Interface mutations in a minibinder against a phage protein

The target is a phage protein, or possibly one domain of it, with the sequence: MTNTIDIVYIGDKPVKRDTVTNSRLLFPQHEAVPVEKAIALQLLEYPTVWRRAEDLPAILQARKDAEDAARRAAEQQAAEEAARRAEADMRAGDIDLGKMTSVQLRTLVESEDLGITQAPQEKVDEFRRRVRDALRAKLGNA

The starting design, an 86-residue minibinder, has the sequence: SRAARRLARRLIRKLKGIKSPKQKKRVRKLARFLEKNGLDLDELDEDQVDSIASSIRDIFSFYDEDEELADSDYEEAAQQVIKRLA

Predicted complex (target, then binder):
């Protein structure tokens, strides 16, 4: 006869007061509270804060799934950024090959005795990478 | 944003009882949440700004002056303001 709806607070405080109708009701986080229907319908107009208690399990599961997805996306993005940095990194020891011209790269190959030469149709960037890898291998084996 | 800062300044001027830095910060943060919740702050006329100011006075009266408001409190307050404009 008196119609109530079970309402739950889903926000981020330990306890929320009814700041919509000022009914003096208190809503401990994630606990069902029976609320007079007229008041409950007003609270439900703010679904980021109040929801029907029967919906809580689905809401919590959806939040967990979203958090897990966000964590995976952040991990993937970090891995992709690290891969881009590793590919773009043209340093070998104290030498930054990214600033070198093809002439400087050939000079470095000769002075370090790396045993490679630029192929007739090899782009400068391709050669730079080979020089980087060869020099890193030499420094790591020393 | 710029629009949120402009609105906050207009609201603080209309709300003559807001003098403390904490109260001003509440108004500034609420303005950001109004924008986040879809209110076009650049399209507000003076009657709408007056309505927002009145709503803020009513809604913030539900909280103690020194009470810390969580993001969900600002979310709810922003939605109440927007609903009262409609």
């Amino acid at each position: 006869m008196t119609n109530t709806i079970d309402i739950v607070y889903i926000g981020d405080k330990p306890v929320k007061r009814d700041t919509v109708t000022n009914s003096r009701l208190l809503f401990p986080q994630h606990e069902a509270v029976p609320v007079e229907k007229a008041i409950a319908l007003q609270l439900l107009e703010y679904p980021t804060v109040w929801r029907r208690a029967e919906d809580l399990p689905a809401i919590l599961q959806a939040r967990k799934d979203a958090e897990d997805a966000a964590r995976r996306a952040a991990e993937q993005q970090a891995a992709e950024e690290a891969a881009r940095r590793a590919e773009a990194d043209m340093r070998a020891g104290d030498i930054d090959l990214g600033k070198m011209t093809s002439v400087q790269l050939r000079t470095l190959v000769e002075s370090e005795d790396l045993g490679i030469t630029q192929a007739p149709q090899e782009k400068v960037d391709e050669f730079r990478r080979r020089v980087r890898d060869a020099l890193r291998a030499k420094l790591g084996n020393a | 944003s710029r629009a949120a800062r402009r609105l906050a300044r207009r609201l603080i001027r209309k709300l003559k009882g807001i003098k403390s830095p904490k109260q001003k910060k509440r108004v500034r943060k609420l303005a950001r949440f109004l924008e986040k919740n879809g209110l076009d702050l650049d399209e507000l006329d003076e009657d709408q700004v007056d309505s927002i100011a009145s709503s803020i006075r009513d809604i913030f009266s539900f909280y103690d002056e020194d009470e810390e408001l969580a993001d969900s409190d600002y979310e709810e307050a922003a939605q109440q303001v927007i609903k009262r404009l409609a």

All structures described here, and the effect of every mutation, come from computational prediction and are not measurements.

The first step puts isoleucine in place of the binder's Ser72, and the modelled interface deteriorates relative to the starting design, which remains the baseline. Ser72, in helix 4, hydrogen bonds to target Tyr9 and Asp12, whereas the variant cannot be placed reliably on the target. Isoleucine has no hydroxyl and is probably too bulky for this polar site.

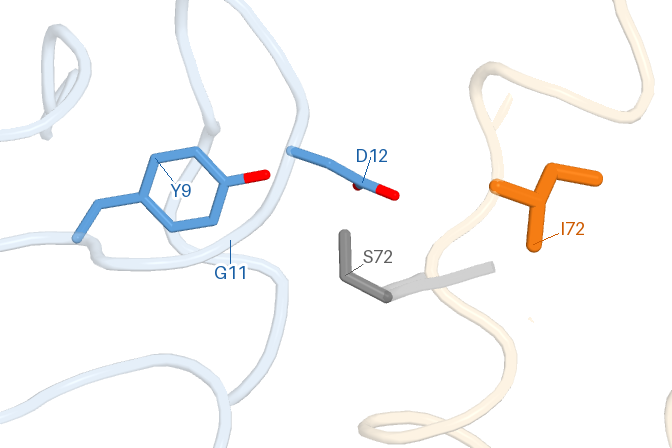
Isoleucine (orange) in place of binder Ser72 (gray), overlaid on the baseline pose, with target Tyr9, Gly11 and Asp12 (blue). The close-ups each come from a single predicted structure, whose polar contacts are dashed; a bond that most other predictions lack is treated as absent in the text.

With isoleucine in place of the binder's Lys83, the interface also deteriorates. This lysine, late in helix 4, forms a salt bridge with target Glu45 and lies against target Tyr46. The variant's position is uncertain, but a short, uncharged side chain would be expected to forfeit the salt bridge.

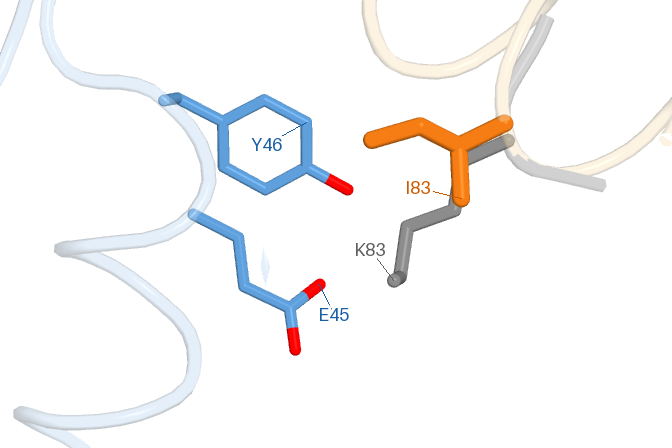
Isoleucine in place of binder Lys83, with target Glu45 and Tyr46.

Threonine in place of the binder's Gln80 likewise makes the modelled interface deteriorate. From helix 4, the glutamine hydrogen bonds to the backbone of target Thr19 and rests on target Val20 and Tyr46. No dependable arrangement emerges with threonine, which is still polar but may be too short to reach that backbone.

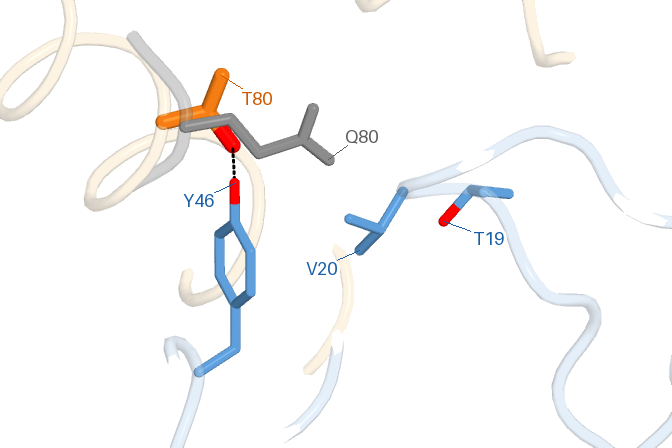
Threonine in place of binder Gln80, overlaid on the baseline pose, with target Thr19, Val20 and Tyr46.

The next step pairs lysine in place of the binder's Ala70 with glutamate in place of its Asp73. The interface deteriorates, and the complex is no longer predicted with confidence. In the baseline, loop residue Ala70 and helix 4 residue Asp73 both touch target Lys13, and Asp73 forms salt bridges with target Lys13 and Lys16. The new lysine may be repelled by these charges, or the longer acid may fit them poorly; the effects cannot be separated.

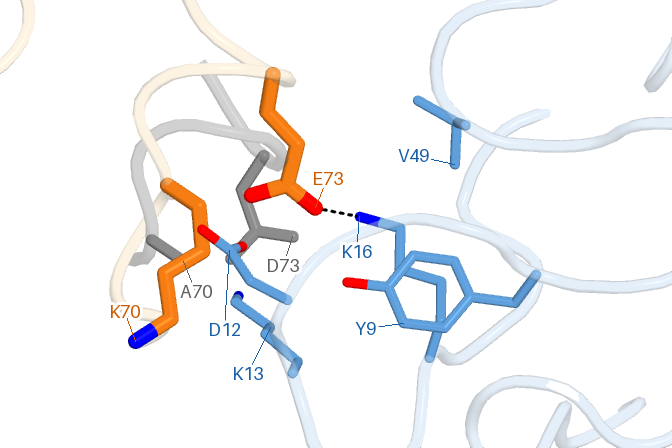
Lysine and glutamate in place of binder Ala70 and Asp73, with target residues including Asp12, Lys13 and Lys16.

When proline stands in place of the binder's Asp71, the modelled interface improves, and this variant becomes the baseline. Either residue only grazes target Asp12. Elsewhere, binder Ser72 gains a hydrogen bond to the backbone of that aspartate, while binder Glu76 loses its packing against target Trp50. Proline may steady the beginning of helix 4, and removing a negative charge near an acidic target residue may also help.

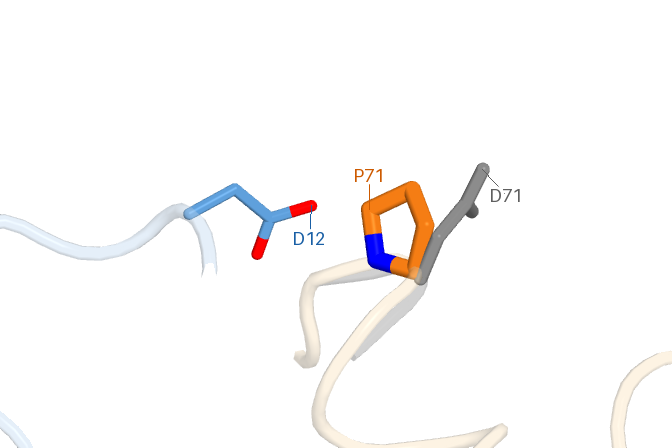
Proline in place of binder Asp71, with target Asp12.

Proline in place of the binder's Asp73, together with methionine in place of its Gln80, causes a large deterioration. The variant has no well-defined position on the target. Proline cannot reproduce the salt bridges to target Lys13 and Lys16, and methionine lacks the amide that bonds to the backbone of target Thr19. Either loss could be responsible.

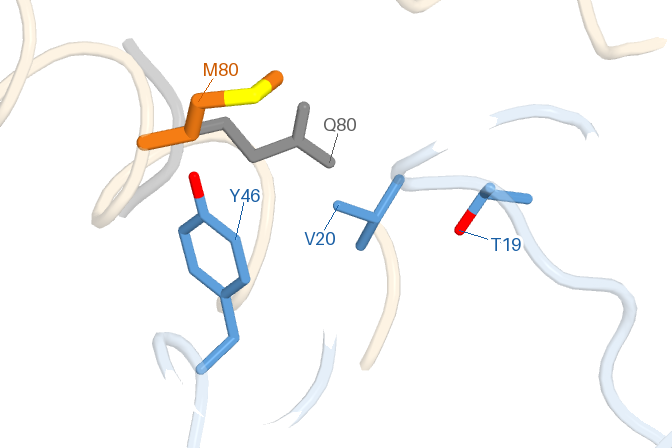
Methionine in place of binder Gln80, overlaid on the baseline pose, with target Thr19, Val20 and Tyr46.

With tryptophan in place of the binder's Leu69 and aspartate in place of its Glu76, the interface deteriorates sharply. Leu69, in the loop, has no consistent target contact, while Glu76 in helix 4 forms a salt bridge with target Lys16, hydrogen bonds to target Thr19 and touches target Val49. The shorter acid may fall short of these partners, but the variant's placement is unreliable and the bulky tryptophan could also contribute.

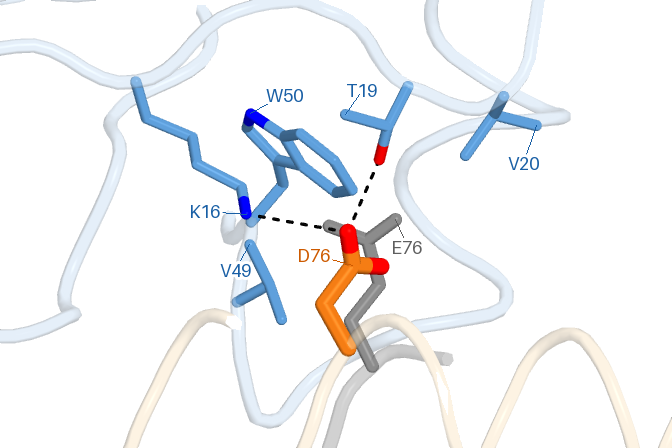
Aspartate in place of binder Glu76, with target Lys16, Thr19, Val20, Val49 and Trp50.

Two mutations in the binder's loop follow, tryptophan in place of Glu68 and tyrosine in place of Ala70, and the modelled interface improves. Position 68 only brushes target Lys13 before and after. At position 70, alanine meets only target Lys13, whereas the tyrosine spreads across target Asp12, Lys13 and Pro14. This broader packing is a plausible cause, although neither mutation is tested alone. Both join Pro71 in the baseline.

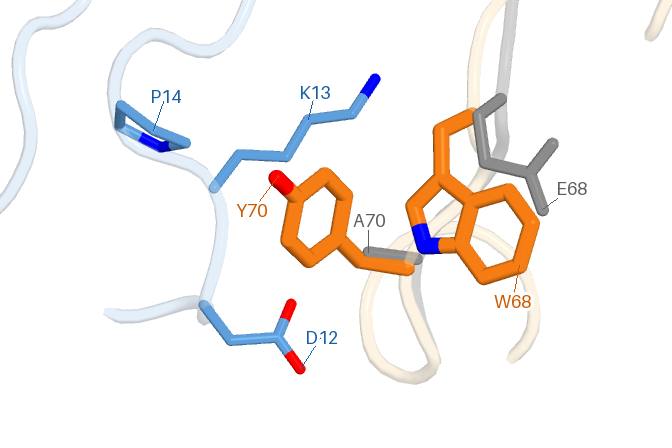
Tryptophan and tyrosine in place of binder Glu68 and Ala70, with target Asp12, Lys13 and Pro14.

Glutamine in place of the binder's Glu67 makes the interface deteriorate markedly. This loop glutamate forms salt bridges with target Lys13 and Arg17, and without it the prediction does not settle on a complex. Because glutamine is nearly the same size, the result points to a need for the negative charge.

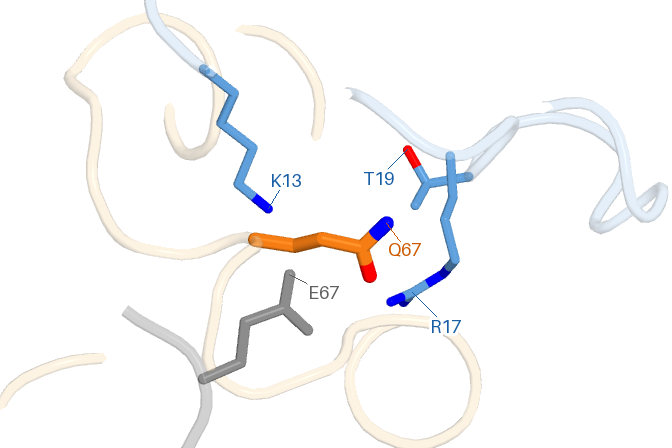
Glutamine in place of binder Glu67, overlaid on the baseline pose, with target Lys13, Arg17 and Thr19.

Tyrosine in place of the same Glu67 also brings a large deterioration. The binder's position is again uncertain. An aromatic ring can in principle lie against lysine or arginine, but here it appears to be no substitute for charge pairing with target Lys13 and Arg17.

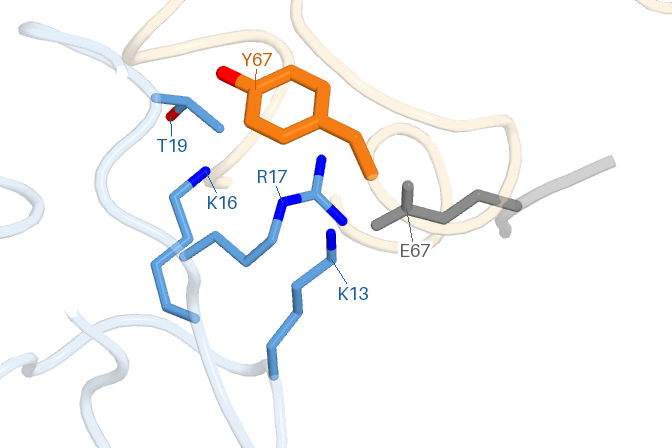
Tyrosine in place of binder Glu67, overlaid on the baseline pose, with target Lys13, Lys16, Arg17 and Thr19.

With lysine in place of the binder's Ser72, the modelled interface deteriorates severely. The baseline serine hydrogen bonds to target Tyr9 and to both the side chain and backbone of target Asp12. Lysine might seem a natural partner for that aspartate, yet it yields no trustworthy complex, probably because it is too long for a site that suits a small hydroxyl.

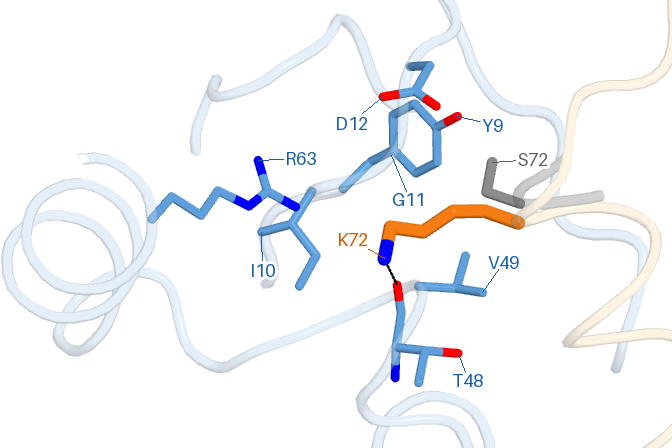
Lysine in place of binder Ser72, with target residues including Tyr9, Gly11 and Asp12.

The next step combines leucine in place of the binder's Gln80 with tyrosine in place of its Lys83, and the interface deteriorates greatly. Both original residues lie against target Tyr46, while the contacts of their replacements cannot be assigned. Leucine and tyrosine offer nonpolar surface, but this presumably does not compensate for the hydrogen bond to the backbone of target Thr19 and the salt bridge with target Glu45.

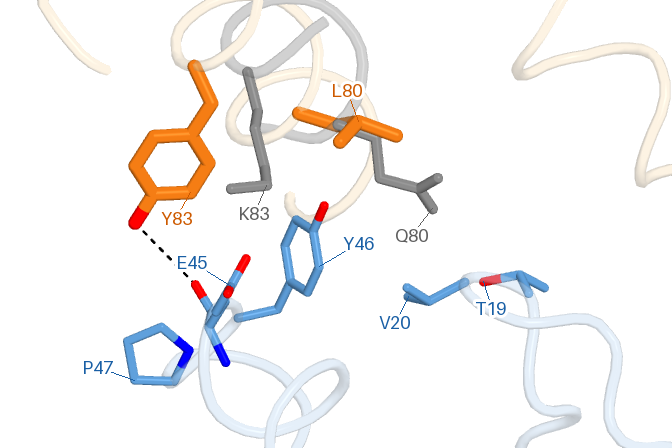
Leucine and tyrosine in place of binder Gln80 and Lys83, with target residues including Thr19, Glu45 and Tyr46.

Tryptophan in place of the binder's Tyr70, with glutamine in place of its Ser72, produces a steep deterioration. Tryptophan covers the same target residues as tyrosine. Glutamine keeps the hydrogen bonds to target Tyr9 and the Asp12 backbone and presses against target Gly11 and Lys13, but loses the bond to the Asp12 side chain. Binder Tyr63 also loses its hydrogen bond to target Lys16, and binder Glu67 its salt bridge with target Lys13. Added bulk at either position may shift the neighbouring loop.

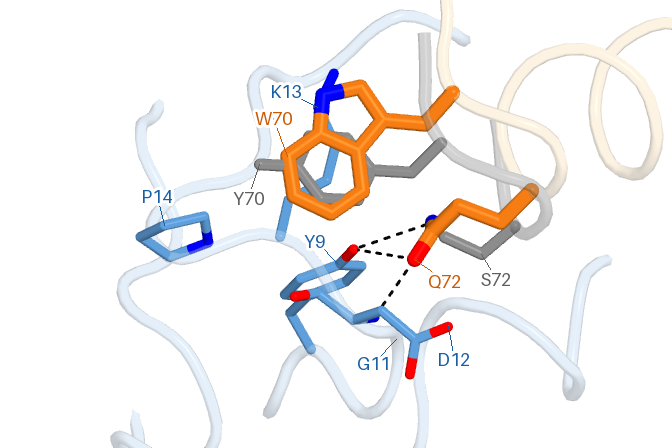
Tryptophan and glutamine in place of binder Tyr70 and Ser72, with target Tyr9, Gly11, Asp12, Lys13 and Pro14.

When valine is put in place of the binder's Asp73, the interface deteriorates sharply. No reliable complex is predicted, and valine has no charge with which to engage target Lys13 and Lys16. This single mutation suggests that the aspartate's salt bridges matter in their own right, although valine is also a poorer fit in many helices.

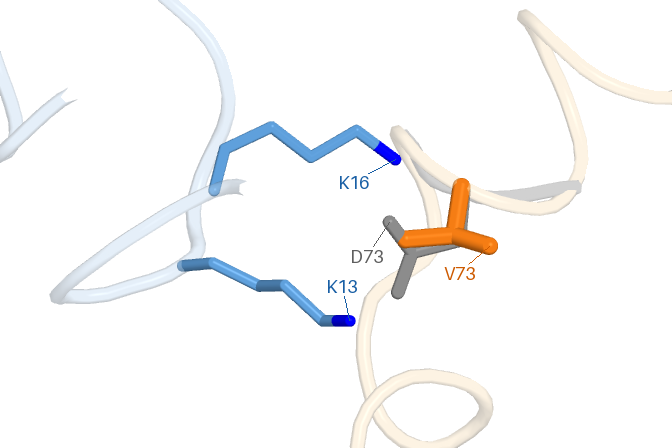
Valine in place of binder Asp73, overlaid on the baseline pose, with target Lys13 and Lys16.

Glutamate in place of the binder's Asp58 improves the modelled interface and is carried into the baseline. This helix 3 position makes no persistent target contact with either side chain. Farther away, binder Glu76 gains a hydrogen bond to target Trp50, and binder Lys83 adds packing against target Glu45. Local contacts do not explain the result; glutamate's greater preference for helices may act indirectly.

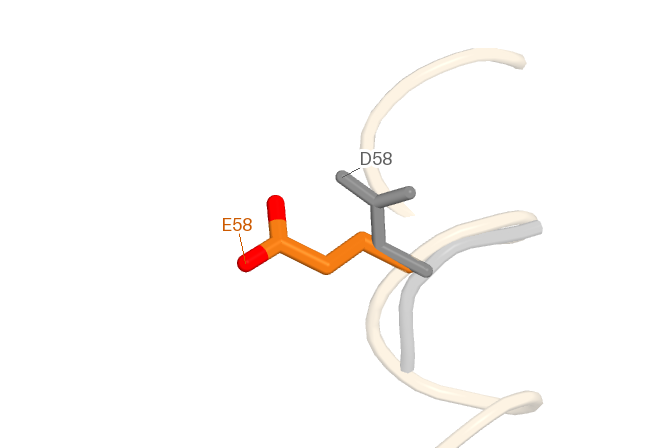
Glutamate in place of binder Asp58, with no target residue near enough to be shown.

With leucine in place of the binder's Ser72 and tyrosine in place of its Gln80, the interface deteriorates greatly, and the baseline is unchanged. The variant cannot be positioned with confidence. Both side chains grow, which probably disrupts the hydrogen bonds to target Tyr9 and Asp12 at one site and to the backbone of target Thr19 at the other, though each mutation's share is unknown.

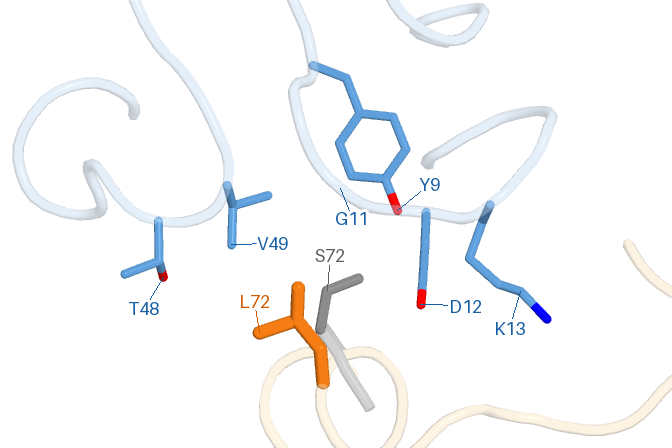
Leucine in place of binder Ser72, with target residues including Tyr9, Gly11, Asp12 and Lys13.

The best design overall carries glutamate in place of Asp58, proline in place of Asp71, tryptophan in place of Glu68 and tyrosine in place of Ala70. Its interface is confidently predicted and greatly improved over that of the starting design. Its sequence is: SRAARRLARRLIRKLKGIKSPKQKKRVRKLARFLEKNGLDLDELDEDQVDSIASSIREIFSFYDEDEWLYPSDYEEAAQQVIKRLA

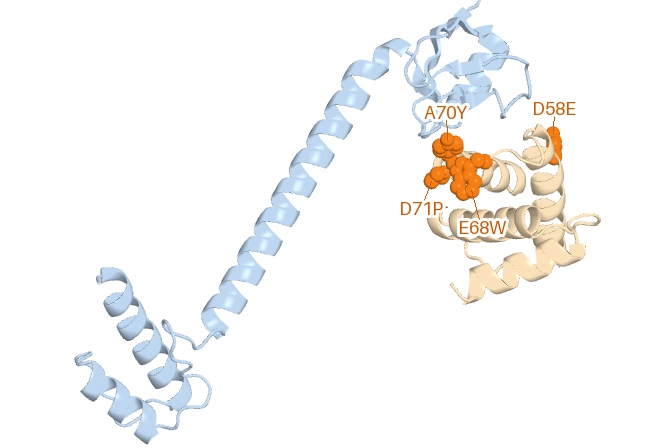
The whole final complex, with the target in pale blue, the binder in pale orange and the side chains that differ from the start as orange spheres.

Against this target, the predictions favor a binder that presents acidic side chains to the basic patch of target Lys13, Lys16 and Arg17. In the best design, binder Glu67 pairs with target Lys13, binder Asp73 with both lysines, and binder Glu76 with target Lys16. They also favor a small hydroxyl at binder position 72 for target Tyr9 and Asp12, a glutamine at 80 that reaches the backbone of target Thr19, and a lysine at 83 for target Glu45 and Tyr46. Binder Phe62 and Tyr63 lie on target Thr19, and binder Gln79 meets target Tyr46 and Thr48, but alternatives there are untested.

The predicted gains come from around this polar core: glutamate at binder position 58, proline at 71, and tyrosine at 70 together with tryptophan at 68. The predictions argue against removing the charge at 67, 73 or 83, enlarging Ser72, or replacing Gln80. Changing the length of the acids at 73 and 76 also looks unfavorable, although that evidence comes only from paired mutations.